The binder covers a largely helical surface of interferon a3-like from the fish Simochromis diagramma, where hydrophobic side chains lie among polar and charged ones beside a loop. It is a 67-residue minibinder that meets this surface with helices 1 and 3 and its tail loop.

Target sequence: MPLQDEDKLAFIVQILEEVAALFEEHRSSAPWEENTVENFLNIVNKQAEELRSCIGSHSYTTQKVQRRTEMYFKRLSNEILKKNGYSAEAWETIRNITKDHLSQCGFLVNSLGNAH

Starting binder: NKIIESILSSLKYAYTKGGPETRKIAKEFLEKVKELEKNGKSDEEVLKVFLKFLLFLFDQLDKDKKN

Predicted complex (target, then binder):
């Protein structure tokens, strides 16, 4: 596997882990059927775990990228969910924002992979 | 290929454990990933297909609201 693909993998794994943690927070307050949320989280967590096991010793996101991603998801938790009392509307905002973020991850992975 | 196998494993899990709509979508994406593998497509292309599958899962959440 090319080294560039392992760096993309590490970034994707971090995103999956952060999404799972975000949706796990007070998830009983979410407006969606509990079985559907459970299935969503199980799939995301399974993929993150399996992809994490594929990462070689030379595959890193930089500390800056890792910290920026962590801060981004902490802001979503604090400023959208917690600040709005974990309302159904806040959860729907979170779902839309995180969906858009994941949609953009494909473009970032492609552009970084093509740099060489 | 470890990345393709991990994605196939996750899609198989969704096909086995998902609700009716998730199982249908997982089957379609499972077949798509197998075709990409057969045609020698890159891990990057397969990862992008899996990300599309996750986008469908986000939409499925919106369809399954609580009472």
């Amino acid at each position: 596997m090319p080294l560039q693909d392992e760096d993309k993998l590490a970034f994707i794994v971090q995103i999956l882990e952060e999404v799972a943690a975000l949706f796990e927070e007070h998830r009983s307050s979410a407006p969606w059927e509990e079985n559907t949320v459970e299935n969503f989280l199980n799939i995301v967590n399974k993929q993150a775990e399996e992809l994490r096991s594929c990462i070689g010793s030379h595959s890193y996101t930089t500390q800056k990228v890792q910290r920026r991603t962590e801060m981004y998801f902490k802001r979503l938790s604090n400023e959208i969910l917690k600040k709005n009392g974990y309302s159904a509307e806040a959860w729907e905002t979170i779902r839309n924002i995180t969906k858009d973020h994941l949609s953009q991850c494909g473009f970032l992975v492609n552009s970084l992979g093509n740099a060489h | 290929n470890k990345i393709i196998e991990s994605i196939l494993s996750s899609l198989k899990y969704a096909y086995t454990k998902g609700g009716p709509e998730t199982r249908k979508i997982a089957k379609e994406f499972l077949e798509k990933v197998k075709e990409l593998e057969k045609n020698g497509k890159s891990d990057e292309e397969v990862l992008k297909v899996f990300l599309k599958f996750l986008l469908f899962l986000f939409d499925q959440l919106d369809k399954d609201k609580k009472n």

All structures and binding effects here are computed predictions, not measurements. Swaps are always in the binder, and each mutant is made from, and compared with, the best design so far.

## Mutant 1

Q: K2 in helix 1 rests on target C54, while E44 in helix 3 touches target N110 near the like-charged D5. What comes of K to I at position 2 and E to Y at position 44?

A: The pair is predicted to be neutral and is not kept. I2 still meets C54, and Y44 lies against target L112 and G113. Removing the like charge brings no evident gain in this pairing.

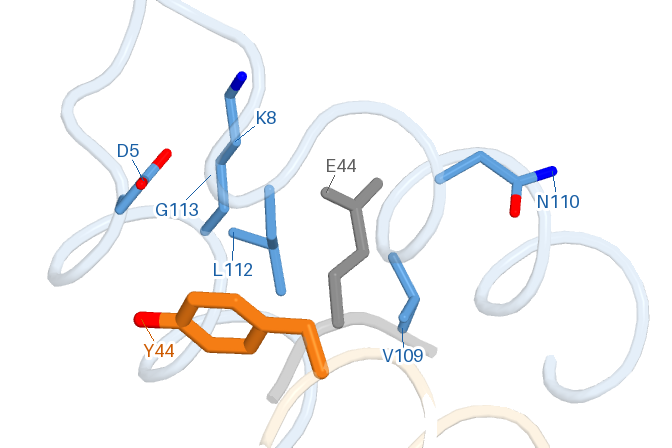
E to Y at position 44 near target D5, N110, L112 and G113, with the old side chain gray, the new one orange and target residues blue. Dashes in these pictures mark polar contacts in a single prediction; a bond that most other predictions lack is treated as absent in the text.

## Mutant 2

Q: In helix 3, L55 touches target K99, L102 and S103, and L57 touches target F40 and I43. How do L to F at position 55 and L to M at position 57 fare?

A: The mutant scores below the starting design. F55 reaches only K99, while M57 keeps both partners. The ring may fit poorly, or flexible methionine may pack less snugly.

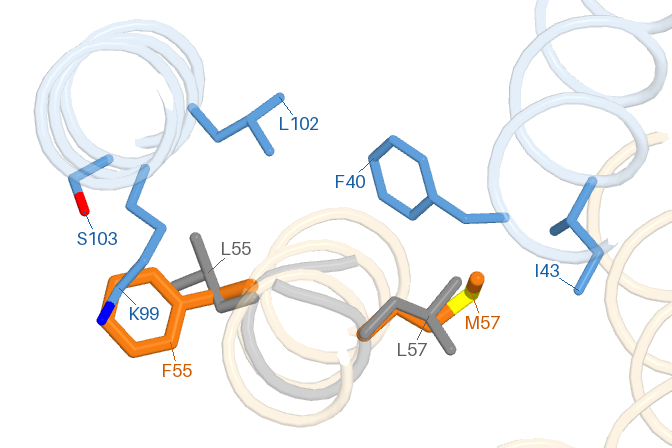
L to F at position 55 and L to M at position 57, with target F40, I43, K99, L102 and S103.

## Mutant 3

Q: L61 in helix 3 nestles among target F23, W32, T36, V37, F40 and R95, and K65 in the tail forms a salt bridge with target E92. What about L to M at position 61 and K to R at position 65?

A: It ranks about level, so the starting design stays. M61 retains W32, F40 and R95, and R65 preserves the bridge. Both swaps conserve chemical character, which probably explains the tolerance.

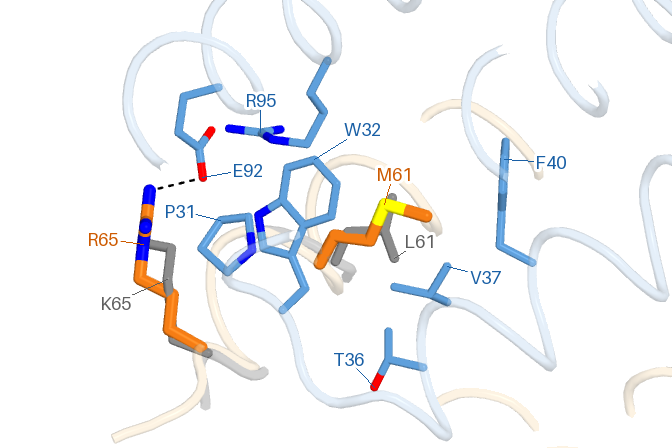
L to M at position 61 and K to R at position 65, with target W32, F40, E92 and R95.

## Mutant 4

Q: In helix 1, I7 grazes target Q47 and A14 sits against target I43. What follows from I to T at position 7 and A to Y at position 14?

A: The mutant ranks far lower. T7 hydrogen-bonds to Q47, but Y14 finds no stable partner, and the start of the helix loses contacts. Tyrosine may be too bulky for alanine's place.

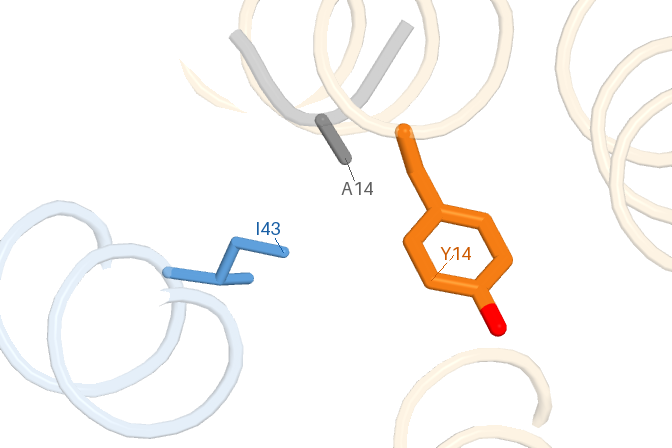
A to Y at position 14, with target I43.

## Mutant 5

Q: S10 in helix 1 hydrogen-bonds to target Q47, and F53 in helix 3 brushes target I43. How do S to E at position 10 and F to W at position 53 compare?

A: Together they are predicted to be strongly deleterious. E10 touches target I43 and K46 and bonds to the Q47 backbone, W53 remains peripheral, and binder Y13 loses target N42. Negative charge near target E50 could be unfavorable, as could tryptophan's bulk.

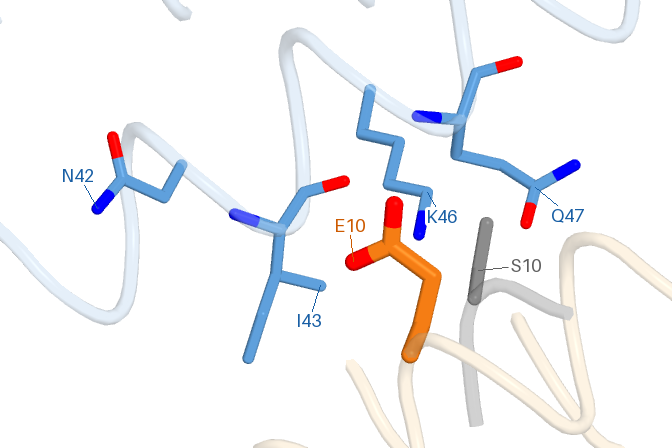
S to E at position 10, with target N42, I43, K46 and Q47.

## Mutant 6

Q: E5 in helix 1 has no lasting target contact. K66 in the tail bonds to the target backbone at S28, A30 and P31, lies along P31 and W32, and pairs with E34. What do E to L at position 5 and K to A at position 66 do?

A: The result is inferior by the score. L5 also makes no lasting contact, and A66 keeps only the backbone bond to P31. Losing lysine's reach into the target loop is the likely cost.

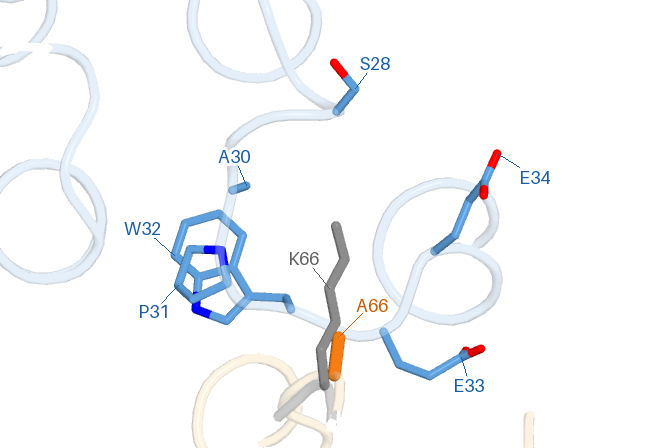
K to A at position 66, with target S28, A30, P31, W32 and E34.

## Mutant 7

Q: S10 bonds to target Q47, and L55 leans on target K99, L102 and S103. What happens with S to R at position 10 and L to D at position 55?

A: This mutant ranks higher and becomes the best design so far. R10 stretches across target I43, K46 and Q47 and hydrogen-bonds to N42. D55 touches K99 and bonds to S103. Arginine's reach and an acid beside a lysine both plausibly help, though their effects cannot be separated.

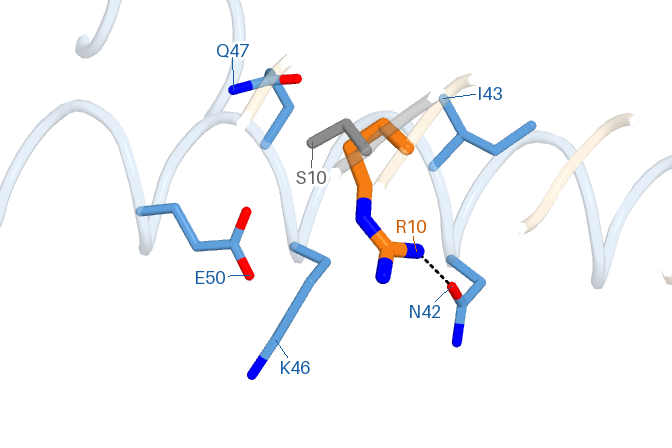
S to R at position 10, with target N42, I43, K46, Q47 and E50.

## Mutant 8

Q: In helix 3, binder L51 touches target C105, and L57 covers target F40 and I43. Where do L to Y at position 51 and L to M at position 57 lead?

A: They score far below the best design so far. Y51 adds target I12, G106 and V109, and M57 keeps its partners, so lost contacts do not explain the drop. The ring may crowd the interface, although M57 also appears in the lower-ranking mutant 2.

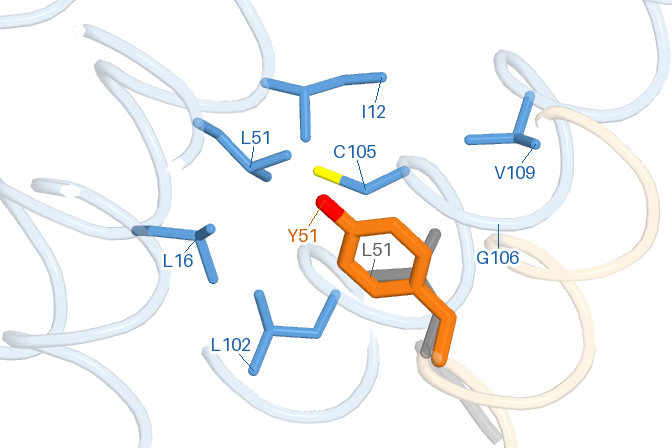
L to Y at position 51, with target I12, C105, G106 and V109.

## Mutant 9

Q: E44 now touches target V109 and bonds to the G113 backbone. F58, also in helix 3, sits among target F23, F40, T98, K99 and L102. What is the effect of E to K at position 44 and F to L at position 58?

A: The pair is predicted to be beneficial, and both swaps carry forward. K44 bonds to the target L112 backbone. L58 occupies much the same pocket, touching R95 but not L102, while binder L54 gains target V44 and L102. The smaller leucine may let the helix settle closer, though K44 could also contribute.

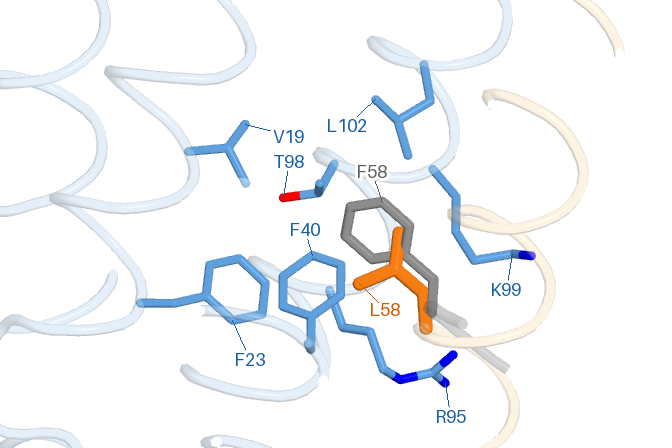
F to L at position 58, with target F23, F40, R95, T98, K99 and L102.

## Mutant 10

Q: Y13 in helix 1 lies on target N42 and I43. D62 in helix 3 forms a salt bridge with target R95, near the like-charged E92. What results from Y to L at position 13 and D to A at position 62?

A: The mutant is inferior by the score. L13 has no stable target contact, A62 touches R95 without the bridge, and binder R10 trades its bond with target N42 for a bridge to E50. Either lost interaction could be responsible.

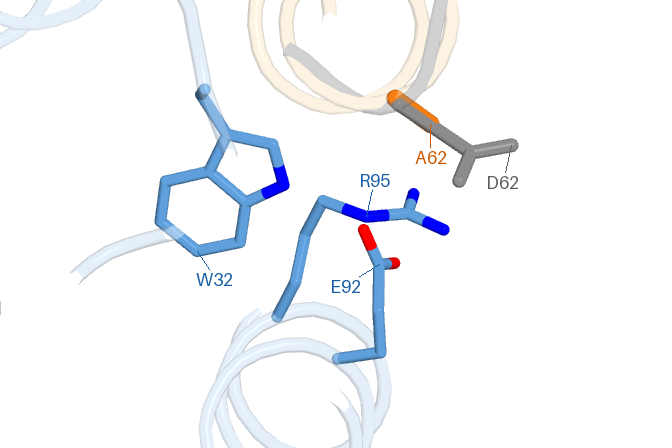
D to A at position 62, with target W32, E92 and R95.

## Mutant 11

Q: D62 pairs with target R95, while K65 pairs with target E92 and rests on P31 and W32. How does D to A at position 62 fare alongside K to P at position 65?

A: The predicted effect is neutral, and neither swap is kept. Both bridges disappear, and P65 only skims the target loop. These charge pairs seem dispensable, which points toward position 13 as the trouble in mutant 10.

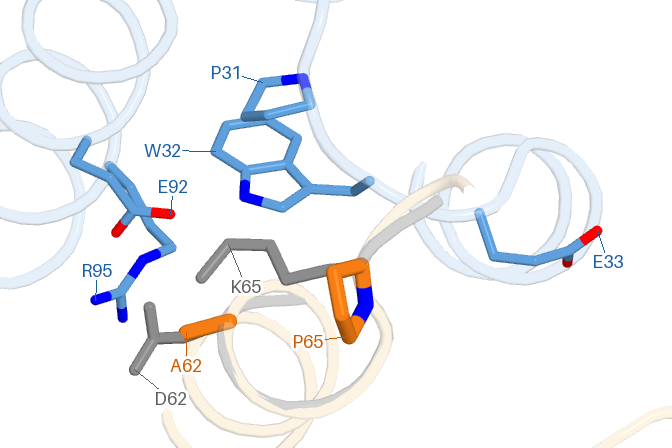
D to A at position 62 and K to P at position 65, with target P31, W32, E92 and R95.

## Mutant 12

Q: In helix 3, F50 covers target I43 and Q47, and Q60 scarcely reaches target T36. What about F to L at position 50 and Q to L at position 60?

A: This mutant ranks lower. L60 settles on T36, but L50 loses I43, and binder I7 and R10 lose hydrogen bonds to the target. The phenylalanine ring may help seat helix 1.

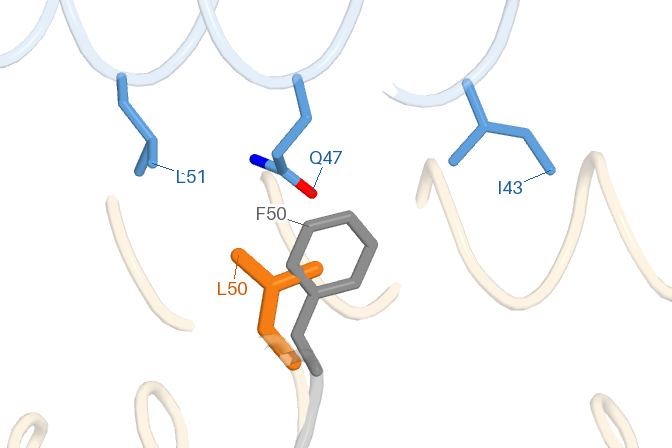
F to L at position 50, with target I43, Q47 and L51.

## Mutant 13

Q: L57 spans target F40 and I43, and L58 contacts target F23, F40, R95, T98 and K99. How do L to V at position 57 and L to M at position 58 perform?

A: They are predicted to be deleterious. M58 keeps the same partners, but V57 loses I43, and binder L61 loses target F23. Valine may be too short here.

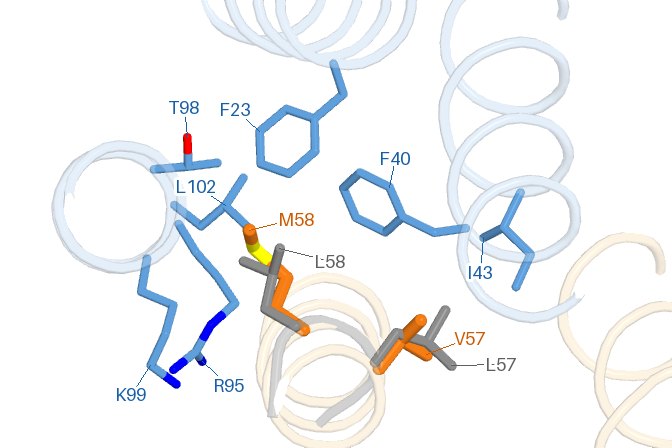
L to V at position 57 and L to M at position 58, with target F23, F40, I43 and R95.

## Mutant 14

Q: Y13 touches target N42 and I43, and F50 touches target I43 and Q47. What comes of Y to H at position 13 and F to Y at position 50?

A: The mutant is far inferior by the score. H13 makes no steady contact, Y50 bonds to Q47 but leaves I43, and binder R10 loses both N42 and I43. One new hydrogen bond apparently cannot repay uncovering hydrophobic I43.

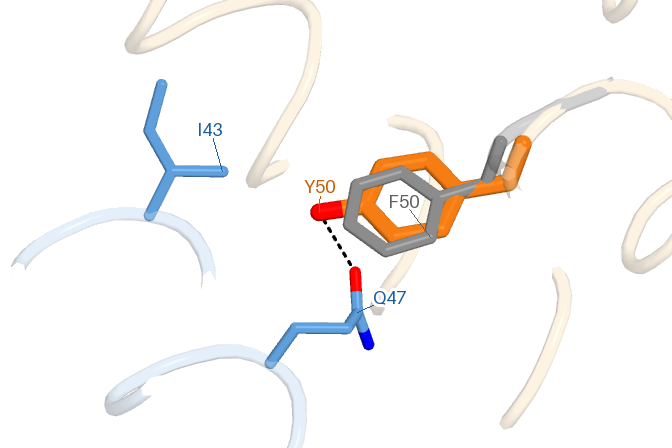
F to Y at position 50, with target I43 and Q47.

## Mutant 15

Q: In the tail, D64 hydrogen-bonds to target T36 and, backbone to backbone, to E33, while K65 pairs with target E92. What follows from D to N at position 64 and K to P at position 65?

A: The ranking is about unchanged, so the best design so far stands. N64 loses the T36 bond, and P65 again makes only glancing contact. The surviving backbone bond to E33 may matter more than either side chain.

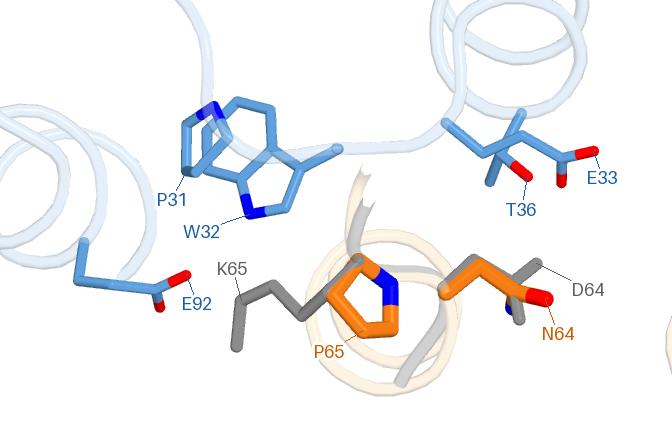
D to N at position 64 and K to P at position 65, with target P31, W32, E33, T36 and E92.

## Mutant 16

Q: I3 in helix 1 rests on target L51, and L57 on target F40 and I43. What do I to D at position 3 and L to I at position 57 bring?

A: The mutant scores far below the best design so far. D3 merely grazes target C54, and I57 loses I43. A charge probably suits the hydrophobic patch poorly, and isoleucine's branching may spoil the fit at 57.

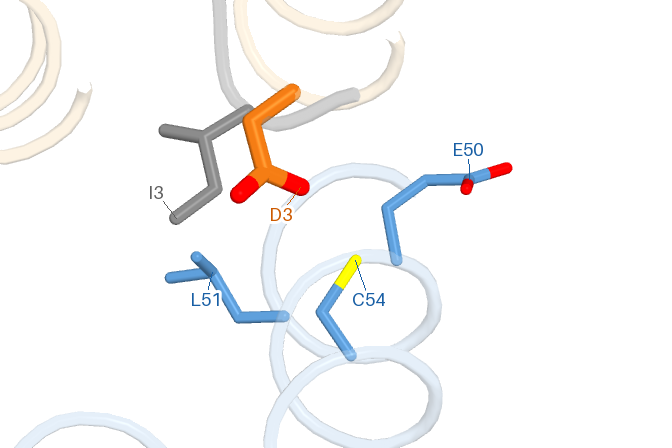
I to D at position 3, with target E50, L51 and C54.

## Mutant 17

Q: K48 in helix 3 touches target V109 and bonds to N110. L61 sits among target F23, W32, T36 and V37. How do K to L at position 48 and L to S at position 61 fare?

A: These swaps are predicted to be deleterious. L48 touches target G106, V109 and N110 without the bond, and S61 keeps only W32. Small, polar serine likely leaves underfilled a pocket that tolerates methionine.

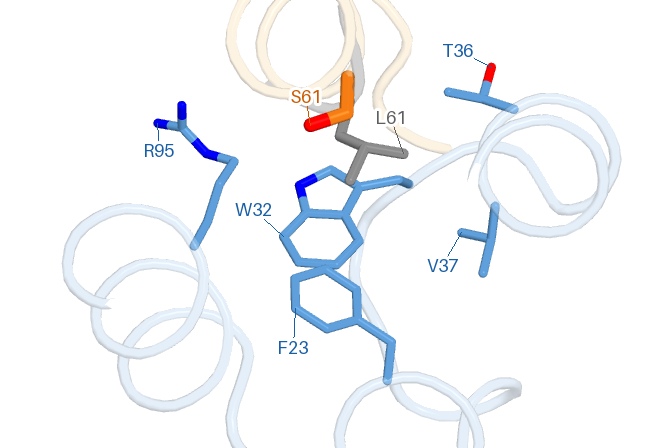
L to S at position 61, with target F23, W32, T36 and V37.

## Mutant 18

Q: S6 in helix 1 bonds to target Q47 and touches E50, and D62 pairs with target R95. What happens with S to H at position 6 and D to L at position 62?

A: The mutant ranks lower. H6 bonds to E50 instead, binder I7 loses its backbone bond to Q47, and L62 touches R95 without a bridge. Since mutant 11 tolerates losing that bridge, the lost Q47 bonds or leucine's bulk are likelier causes.

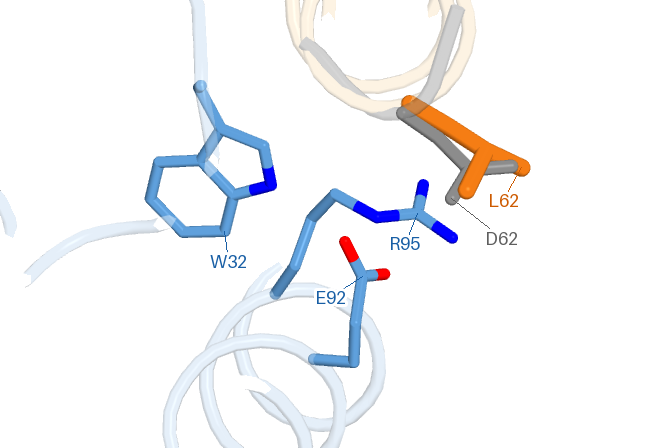
D to L at position 62, with target W32, E92 and R95.

## What this target wants

The overall best is mutant 9, which carries R10, K44, D55 and L58. It ranks far higher than the starting design, and its interface is predicted with confidence.

Final binder: NKIIESILSRLKYAYTKGGPETRKIAKEFLEKVKELEKNGKSDKEVLKVFLKFLDFLLDQLDKDKKN

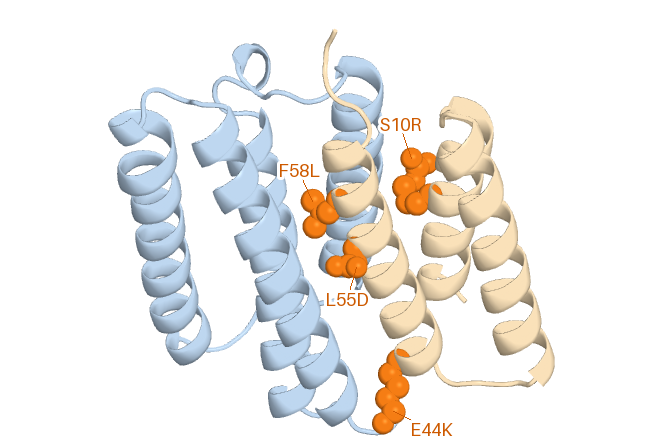
The final complex, with the target pale blue, the binder pale orange and side chains that differ from the start as orange spheres.

Because the swaps come in pairs, single-position preferences are inferences. The predictions favor a hydrophobic core on helix 3, with leucines at 57, 58 and 61 covering the patch around target F23, W32, F40 and I43. F50 covers target I43 and Q47, and leucines at 51 and 54 meet target C105, V44 and L102.

On helix 1, they favor hydrophobic I3 against target L51, small polar S6 at Q47, and long R10 and aromatic Y13 over N42 and I43. At the edges, they favor an acid at 55, which bridges to target K99 in the final model, and lysines at 44 and 66 that reach target backbone. The side chains at 62, 64 and 65 appear more forgiving.

The predictions argue against tyrosine at 14, 50 or 51, acids at 3 or 10, serine at 61, and replacing Y13, L57 or K66. Added contacts alone do not promise a higher rank, and mutants that uncover target I43 at positions 50 or 57 consistently rank lower.